# Shaping a nanobody against an EfeO-type cupredoxin-like domain

The target is an EfeO-type cupredoxin-like domain-containing protein from Lactobacillaceae, possibly just one domain of it. Its binding site combines strands and neighbouring loops, where aromatic and polar side chains lie beside accessible backbone groups.

Target sequence: MSEKNEQVVTVDGKYEPNVLTFNQGDEAVLTFNRTSESGCLDAVQSHDFGFQAKLPLNEKVSFDIPTDKAGEFEFACGMNMVKGKIIIK

The binder is a 119-residue nanobody with three recognition loops, CDR1 to CDR3.

Starting sequence: EVQLVESGGGVVQPGRSLRLSCAASGFTFSHYYMSWVRQAPGKGLEWIGDIDGFGDTNYNPSLKSLVTISRDDSTNTLYLQMNSLRAEDTAIYYCAKVAYYGGGHYDLWGKGTLVTVSS

All structures and binding changes here are computed predictions, unconfirmed by experiment. Numbering runs sequentially along each chain, without an antibody scheme. Each mutant changes one binder residue in the reference, meaning the best design so far, and is compared with it. Only improvements are carried forward.

## The CDR2 flank and the tyrosine contacts

Can Asn58 to Tyr, at a CDR2 position with no steady target contact, be regarded as beneficial? No, it is predicted to be highly detrimental. The mutant cannot be placed reliably on the target, and the contacts do not explain why.

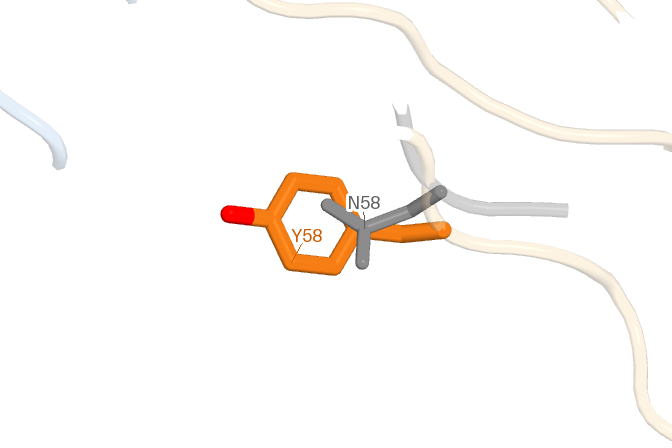
Asn58 to Tyr, with the old side chain gray and the new one orange; target residues, blue in other close-ups, are too distant to draw. Dashes in these pictures mark polar contacts in a single prediction; the text follows the consensus of the predictions, so the two can differ.

In CDR1, Tyr33 rests against target His47 and Gly50, hydrogen-bonds to His47 and pairs its backbone with that of Gly50. What consequence does Tyr33 to Ile have? Predicted binding becomes weaker. No dependable binding arrangement emerges, perhaps because isoleucine supplies neither the ring nor its hydroxyl.

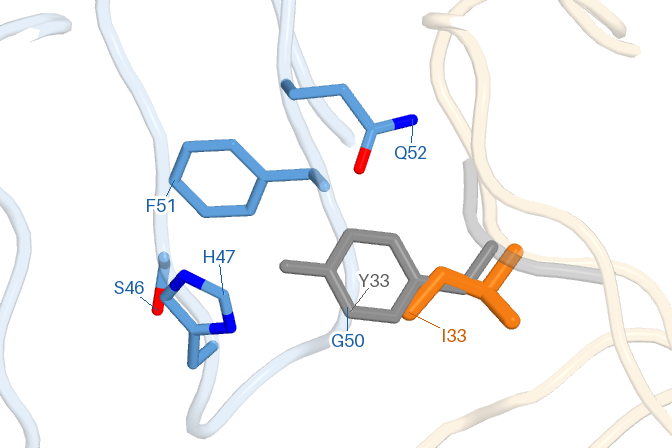
Tyr33 to Ile, with target His47, Gly50 and Gln52.

In CDR3, Tyr100 nestles among target Phe49, Pro66, Lys69 and Phe73, hydrogen-bonding to Asp68 and the Pro66 backbone. Does Tyr100 to Phe leave binding increased, decreased or unchanged? Decreased, by prediction, and the docking becomes uncertain. Only the hydroxyl is removed, which suggests that its hydrogen bonds help seat the ring.

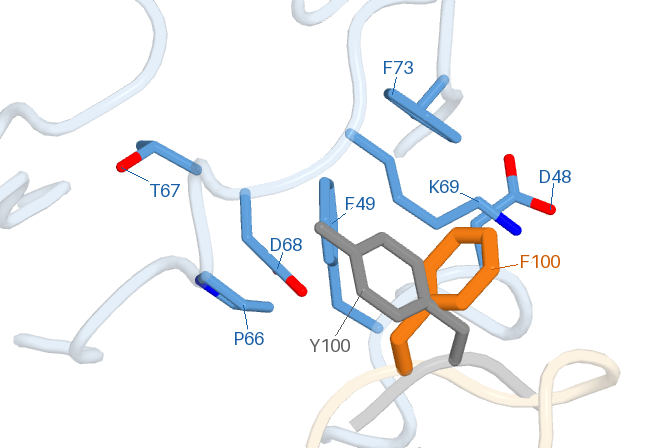
Tyr100 to Phe, with target Phe49, Pro66, Asp68 and Phe73.

Tyr32 in CDR1 leans on target Phe51 and hydrogen-bonds to the backbone of target Asp64. Does Tyr32 to Glu rate as positive, negative or null for affinity? Strongly negative, the prediction says. No trustworthy complex results. A carboxylate probably makes a poor neighbour for both hydrophobic Phe51 and acidic Asp64.

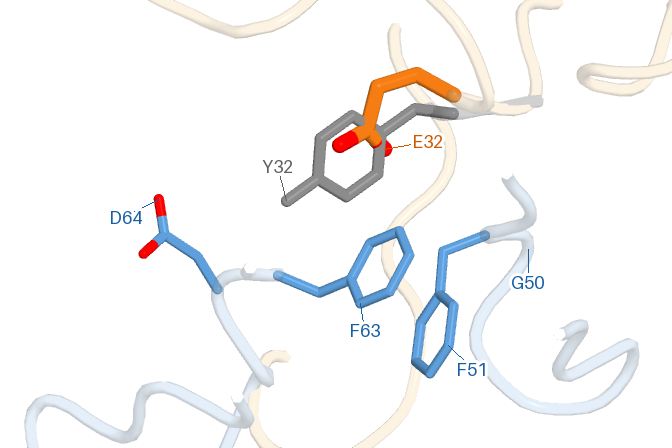
Tyr32 to Glu, laid onto the earlier design's pose, with target Phe51 and Asp64.

## CDR1 against the target strands

The binder's His31 lies against target Ala53 and Phe63 and shares a backbone hydrogen bond with target Gln52. Is it correct that His31 to Val outperforms the reference? No, it is predicted to underperform. Its placement is unresolved, but a short, branched side chain may fit this surface less well than a flat ring.

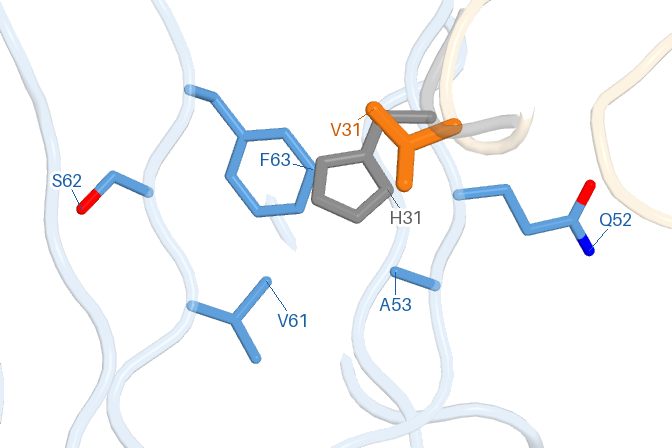
His31 to Val, with target Gln52, Ala53 and Phe63.

Can His31 to Ile, a longer replacement at those same contacts, be considered beneficial? No, it is expected to be very harmful. Again the complex is poorly defined. Both replacements branch close to the backbone, so hydrophobicity apparently cannot substitute for histidine's shape or polarity.

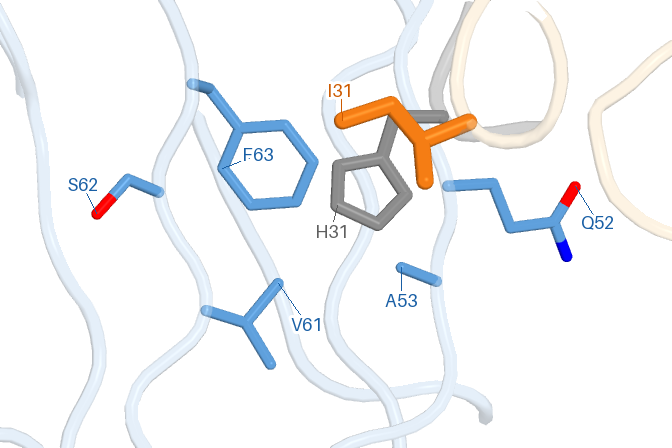
His31 to Ile, with target Gln52, Ala53 and Phe63.

## In and around CDR3

Gly102 in CDR3 makes no lasting contact with the target. What does Gly102 to Asp do to binding? Predicted binding becomes stronger, and this mutant becomes the reference. Asp102 makes no lasting contact either, so the gain is unexplained, although replacing flexible glycine might steady the loop.

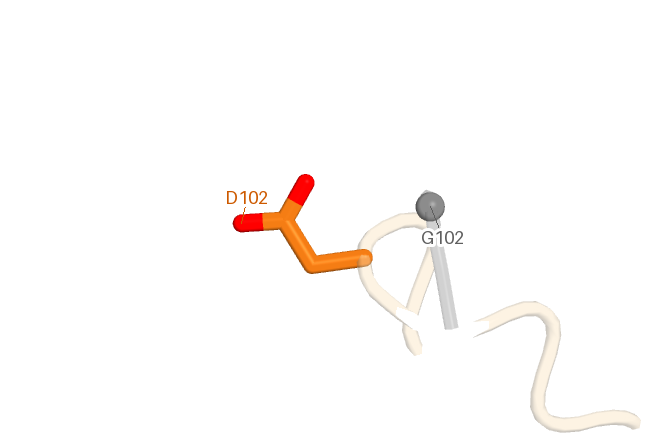
Gly102 to Asp, with no target residue near enough to draw.

With Asp102 in place, the binder's Tyr33 still engages target His47 and Gly50. Does Tyr33 to Ile now increase binding, decrease it or leave it unchanged? Computed binding decreases. Ile33 keeps the backbone bond and packing with Gly50 but loses both interactions with His47, the likely source of the penalty.

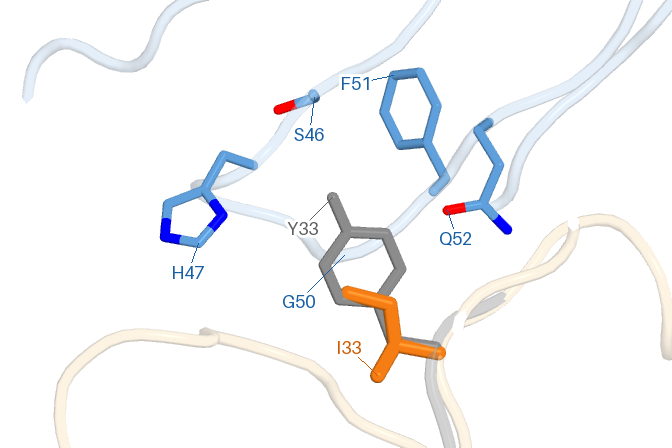
Tyr33 to Ile, with target Ser46, His47 and Gly50.

Tyr100 fills the space between target Phe49, Phe73 and the loop around Pro66. Is Tyr100 to Ser positive, negative or null for affinity? Very negative, by prediction. No reliable binding mode is found. Serine retains a hydroxyl, but it lacks the ring and is presumably too short to reach the same partners.

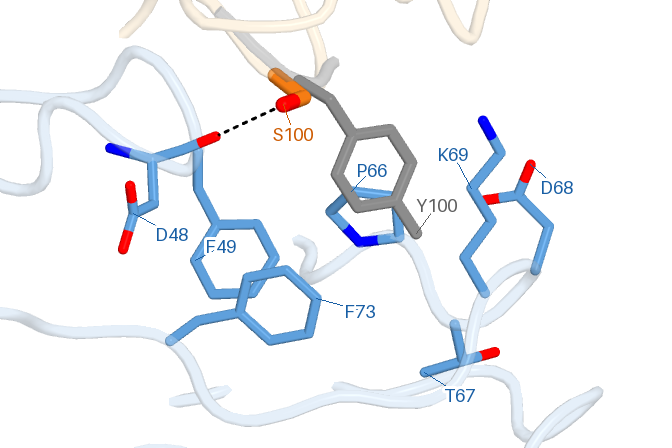
Tyr100 to Ser, with target Phe49, Pro66, Asp68 and Phe73.

## Around target Gln52 and Pro66

In the current reference, Gly53 of CDR2 only brushes target Gln52. Is it correct that Gly53 to Ala outperforms the reference? Yes, by a large predicted margin, and the mutation is kept alongside Asp102. Ala53 presses against that glutamine and hydrogen-bonds to it through its own backbone. The methyl group probably adds contact surface while restricting the loop to a suitable shape.

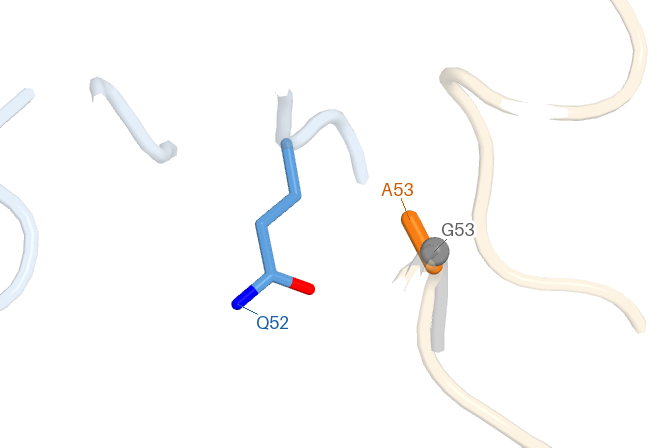
Gly53 to Ala, with target Gln52.

Ala99 in CDR3 sits against target Pro66. Can Ala99 to Tyr be regarded as helpful? No, modelled binding is much weaker. Tyr99 keeps the proline contact and hydrogen-bonds to target Asp68, while binder Asp52 gains contact with target Gln52. However, Tyr100 loses its bond to the Asp68 backbone, suggesting that the bulky newcomer disturbs a more valuable neighbour.

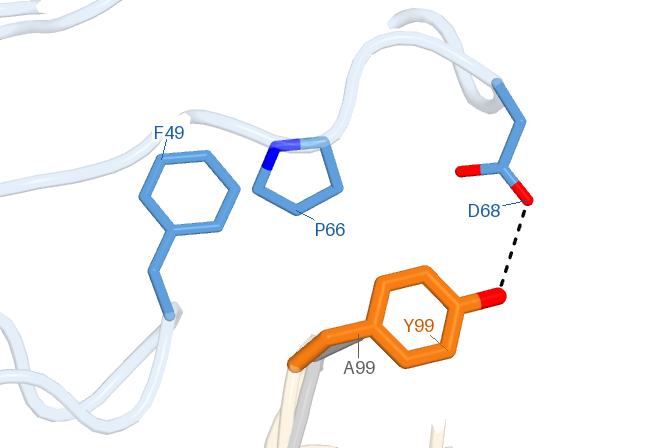
Ala99 to Tyr, with target Phe49, Pro66 and Asp68.

What follows from Tyr32 to His, which shrinks the ring that reaches target Phe51 and Asp64? Predicted binding weakens. His32 merely grazes target Gly50 and Phe51, and the Asp64 bond disappears. Histidine seems too short, and a new contact between binder Asp52 and target Gln52 does not compensate.

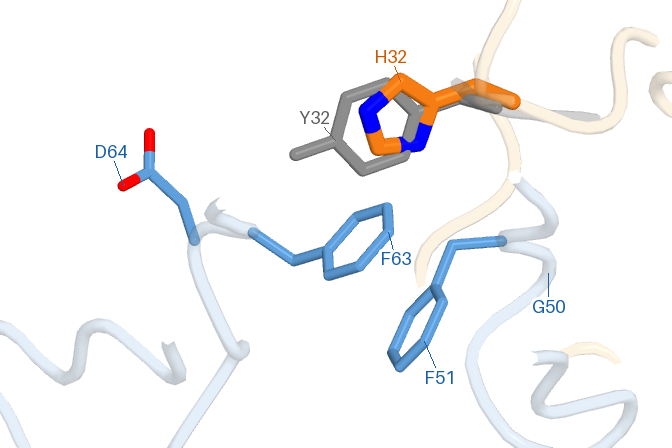
Tyr32 to His, with target Gly50, Phe51 and Asp64.

Tyr33 now touches target Gln52 as well as His47 and Gly50. With Ala53 present, is binding increased, decreased or unchanged by Tyr33 to Ile? Greatly decreased, according to the prediction. Ile33 keeps the Gly50 backbone bond and Gln52 contact but loses His47, and Tyr100 loses its bonds to the backbone of target Pro66 and Asp68. The damage thus appears to spread, outweighing new packing of binder Asp52 against target Gln52 and binder Tyr101 against target Asp48.

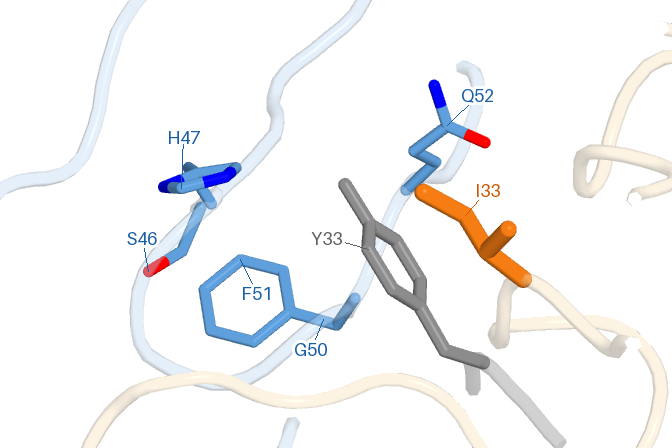
Tyr33 to Ile, with target His47, Gly50, Phe51 and Gln52.

The binder's Asp52, in CDR2, scarcely reaches the target's Gln52. Is Asp52 to Gln positive, negative or null for affinity? Positive, as computed, and it joins the reference. The two glutamines hydrogen-bond, plausibly because the longer, neutral side chain can both donate and accept. Binder Tyr33 also gains contact with target Phe51, while binder Phe54 meets target Ala43 and bonds through its backbone to target Gln52.

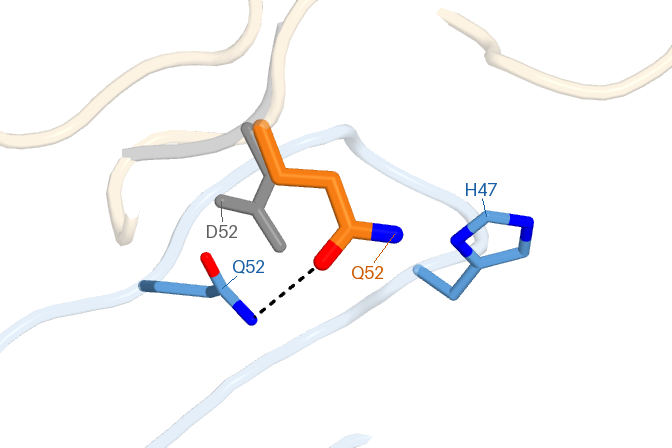
Binder Asp52 to Gln, with target His47 and Gln52.

## Along the target from His47 to Gln52

Tyr101 in CDR3 lies against target His47 and pairs its backbone with that of target Asp48. Is it true that Tyr101 to Ser outperforms the reference? No, it is predicted to fall behind. Ser101 preserves the pairing and adds a hydrogen bond to the His47 backbone, but the lost ring packing seems to be worth more.

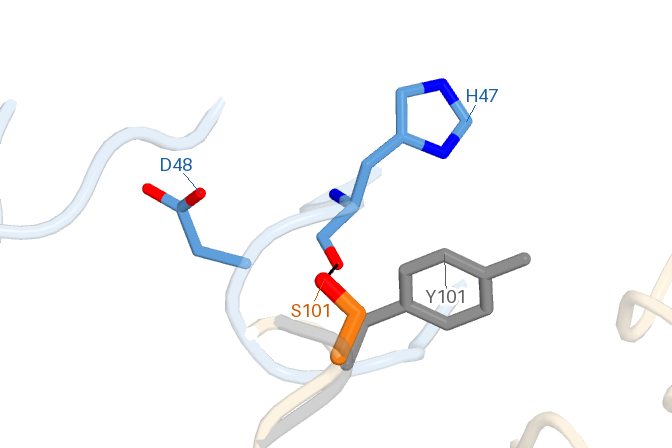
Tyr101 to Ser, with target His47 and Asp48.

Tyr32 still bridges target Phe51 and the Asp64 backbone. Can Tyr32 to Leu be called beneficial? No, its computed effect is detrimental. Leu32 only skims target Gly50 and Phe51. Though hydrophobic, it has no hydroxyl and probably lacks the necessary reach.

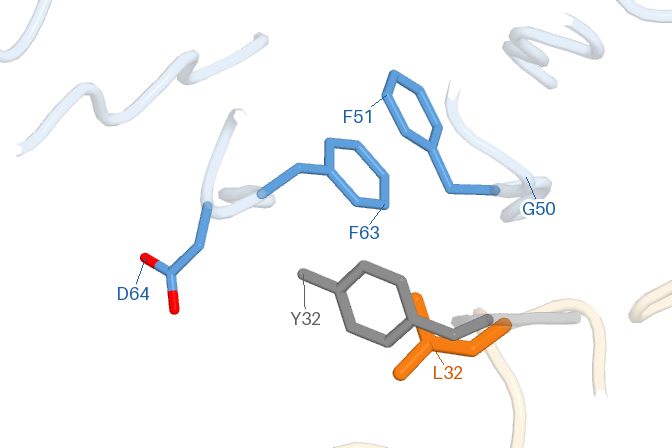
Tyr32 to Leu, with target Gly50, Phe51 and Asp64.

What consequence does Tyr32 to Val have, at the same meeting point with Phe51 and Asp64? Binding is expected to weaken. Val32 hardly meets target Gly50 and Phe51, and binder Ala99 loses contact with target Pro66, although Tyr33 gains a hydrogen bond to target Gln52. Insufficient reach is again a likely cause.

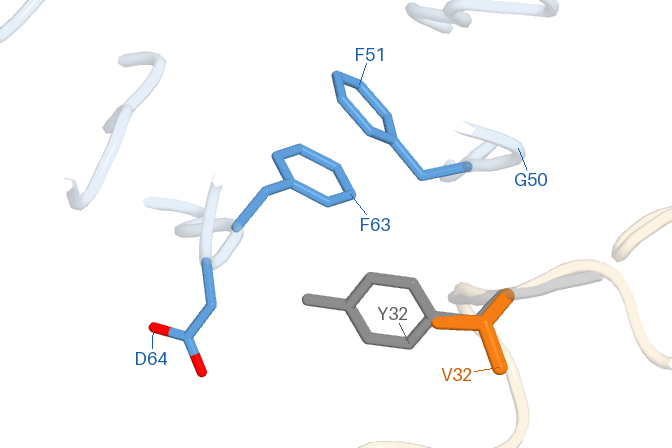
Tyr32 to Val, with target Gly50, Phe51 and Asp64.

Ser30 in CDR1 makes only glancing contact with target Gln52. Does Ser30 to Leu leave binding increased, decreased or unchanged? About unchanged, by prediction, so serine stays. Leu30 is just as marginal a contact, suggesting that its extra bulk finds little to rest against.

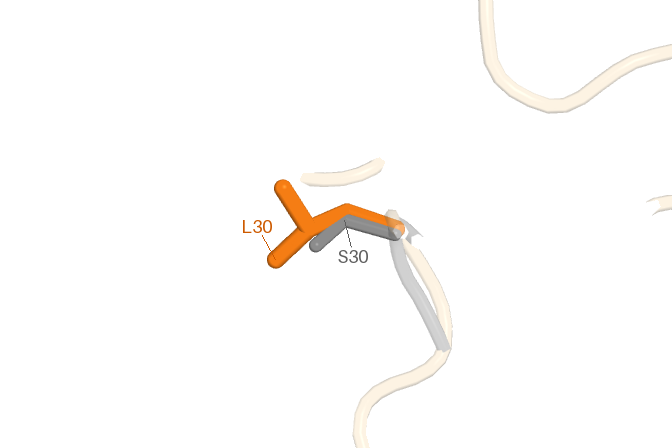
Ser30 to Leu, with no target residue near enough to draw.

## The whole interface

The best design combines Asp52 to Gln, Gly53 to Ala and Gly102 to Asp. It is predicted to bind far better than the start, with a confidently modelled interface.

Final sequence: EVQLVESGGGVVQPGRSLRLSCAASGFTFSHYYMSWVRQAPGKGLEWIGDIQAFGDTNYNPSLKSLVTISRDDSTNTLYLQMNSLRAEDTAIYYCAKVAYYDGGHYDLWGKGTLVTVSS

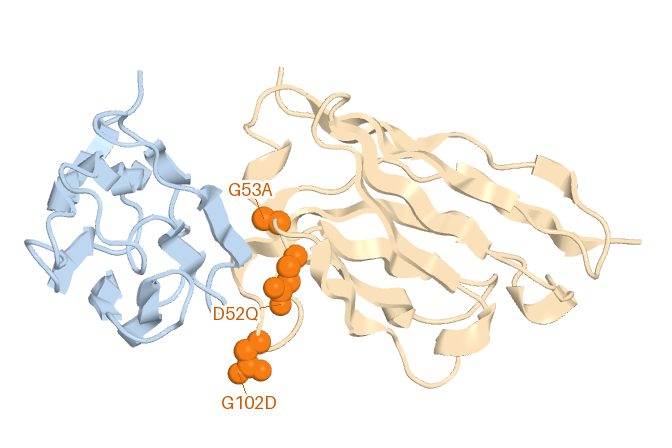
The final complex, with the target pale blue, the binder pale orange and side chains that differ from the start as orange spheres.

The predictions favor three binder tyrosines that combine ring packing with hydrogen bonding: Tyr32 at target Phe51 and Asp64, Tyr33 at target His47, and Tyr100 between target Phe49, Phe73 and the loop from Pro66 to Lys69. They also prefer the rings of binder His31 and Tyr101 to the replacements tried. Like Tyr33, both pair their backbones with the target's.

Around target Gln52, the favored CDR2 offers a long, neutral amide at position 52 and a small methyl group at 53, beside Phe54, whose contacts are untested by mutation. In CDR3, the predictions favor a small residue at 99 and, for reasons the contacts leave open, aspartate over glycine at 102.

They argue against branched aliphatic residues at binder positions 31 to 33, a smaller ring or an acid at 32, loss of the ring or hydroxyl at 100, and tyrosine at 58 or 99. In these models, a new hydrogen bond is a poor trade when it costs an established aromatic residue part of its grip.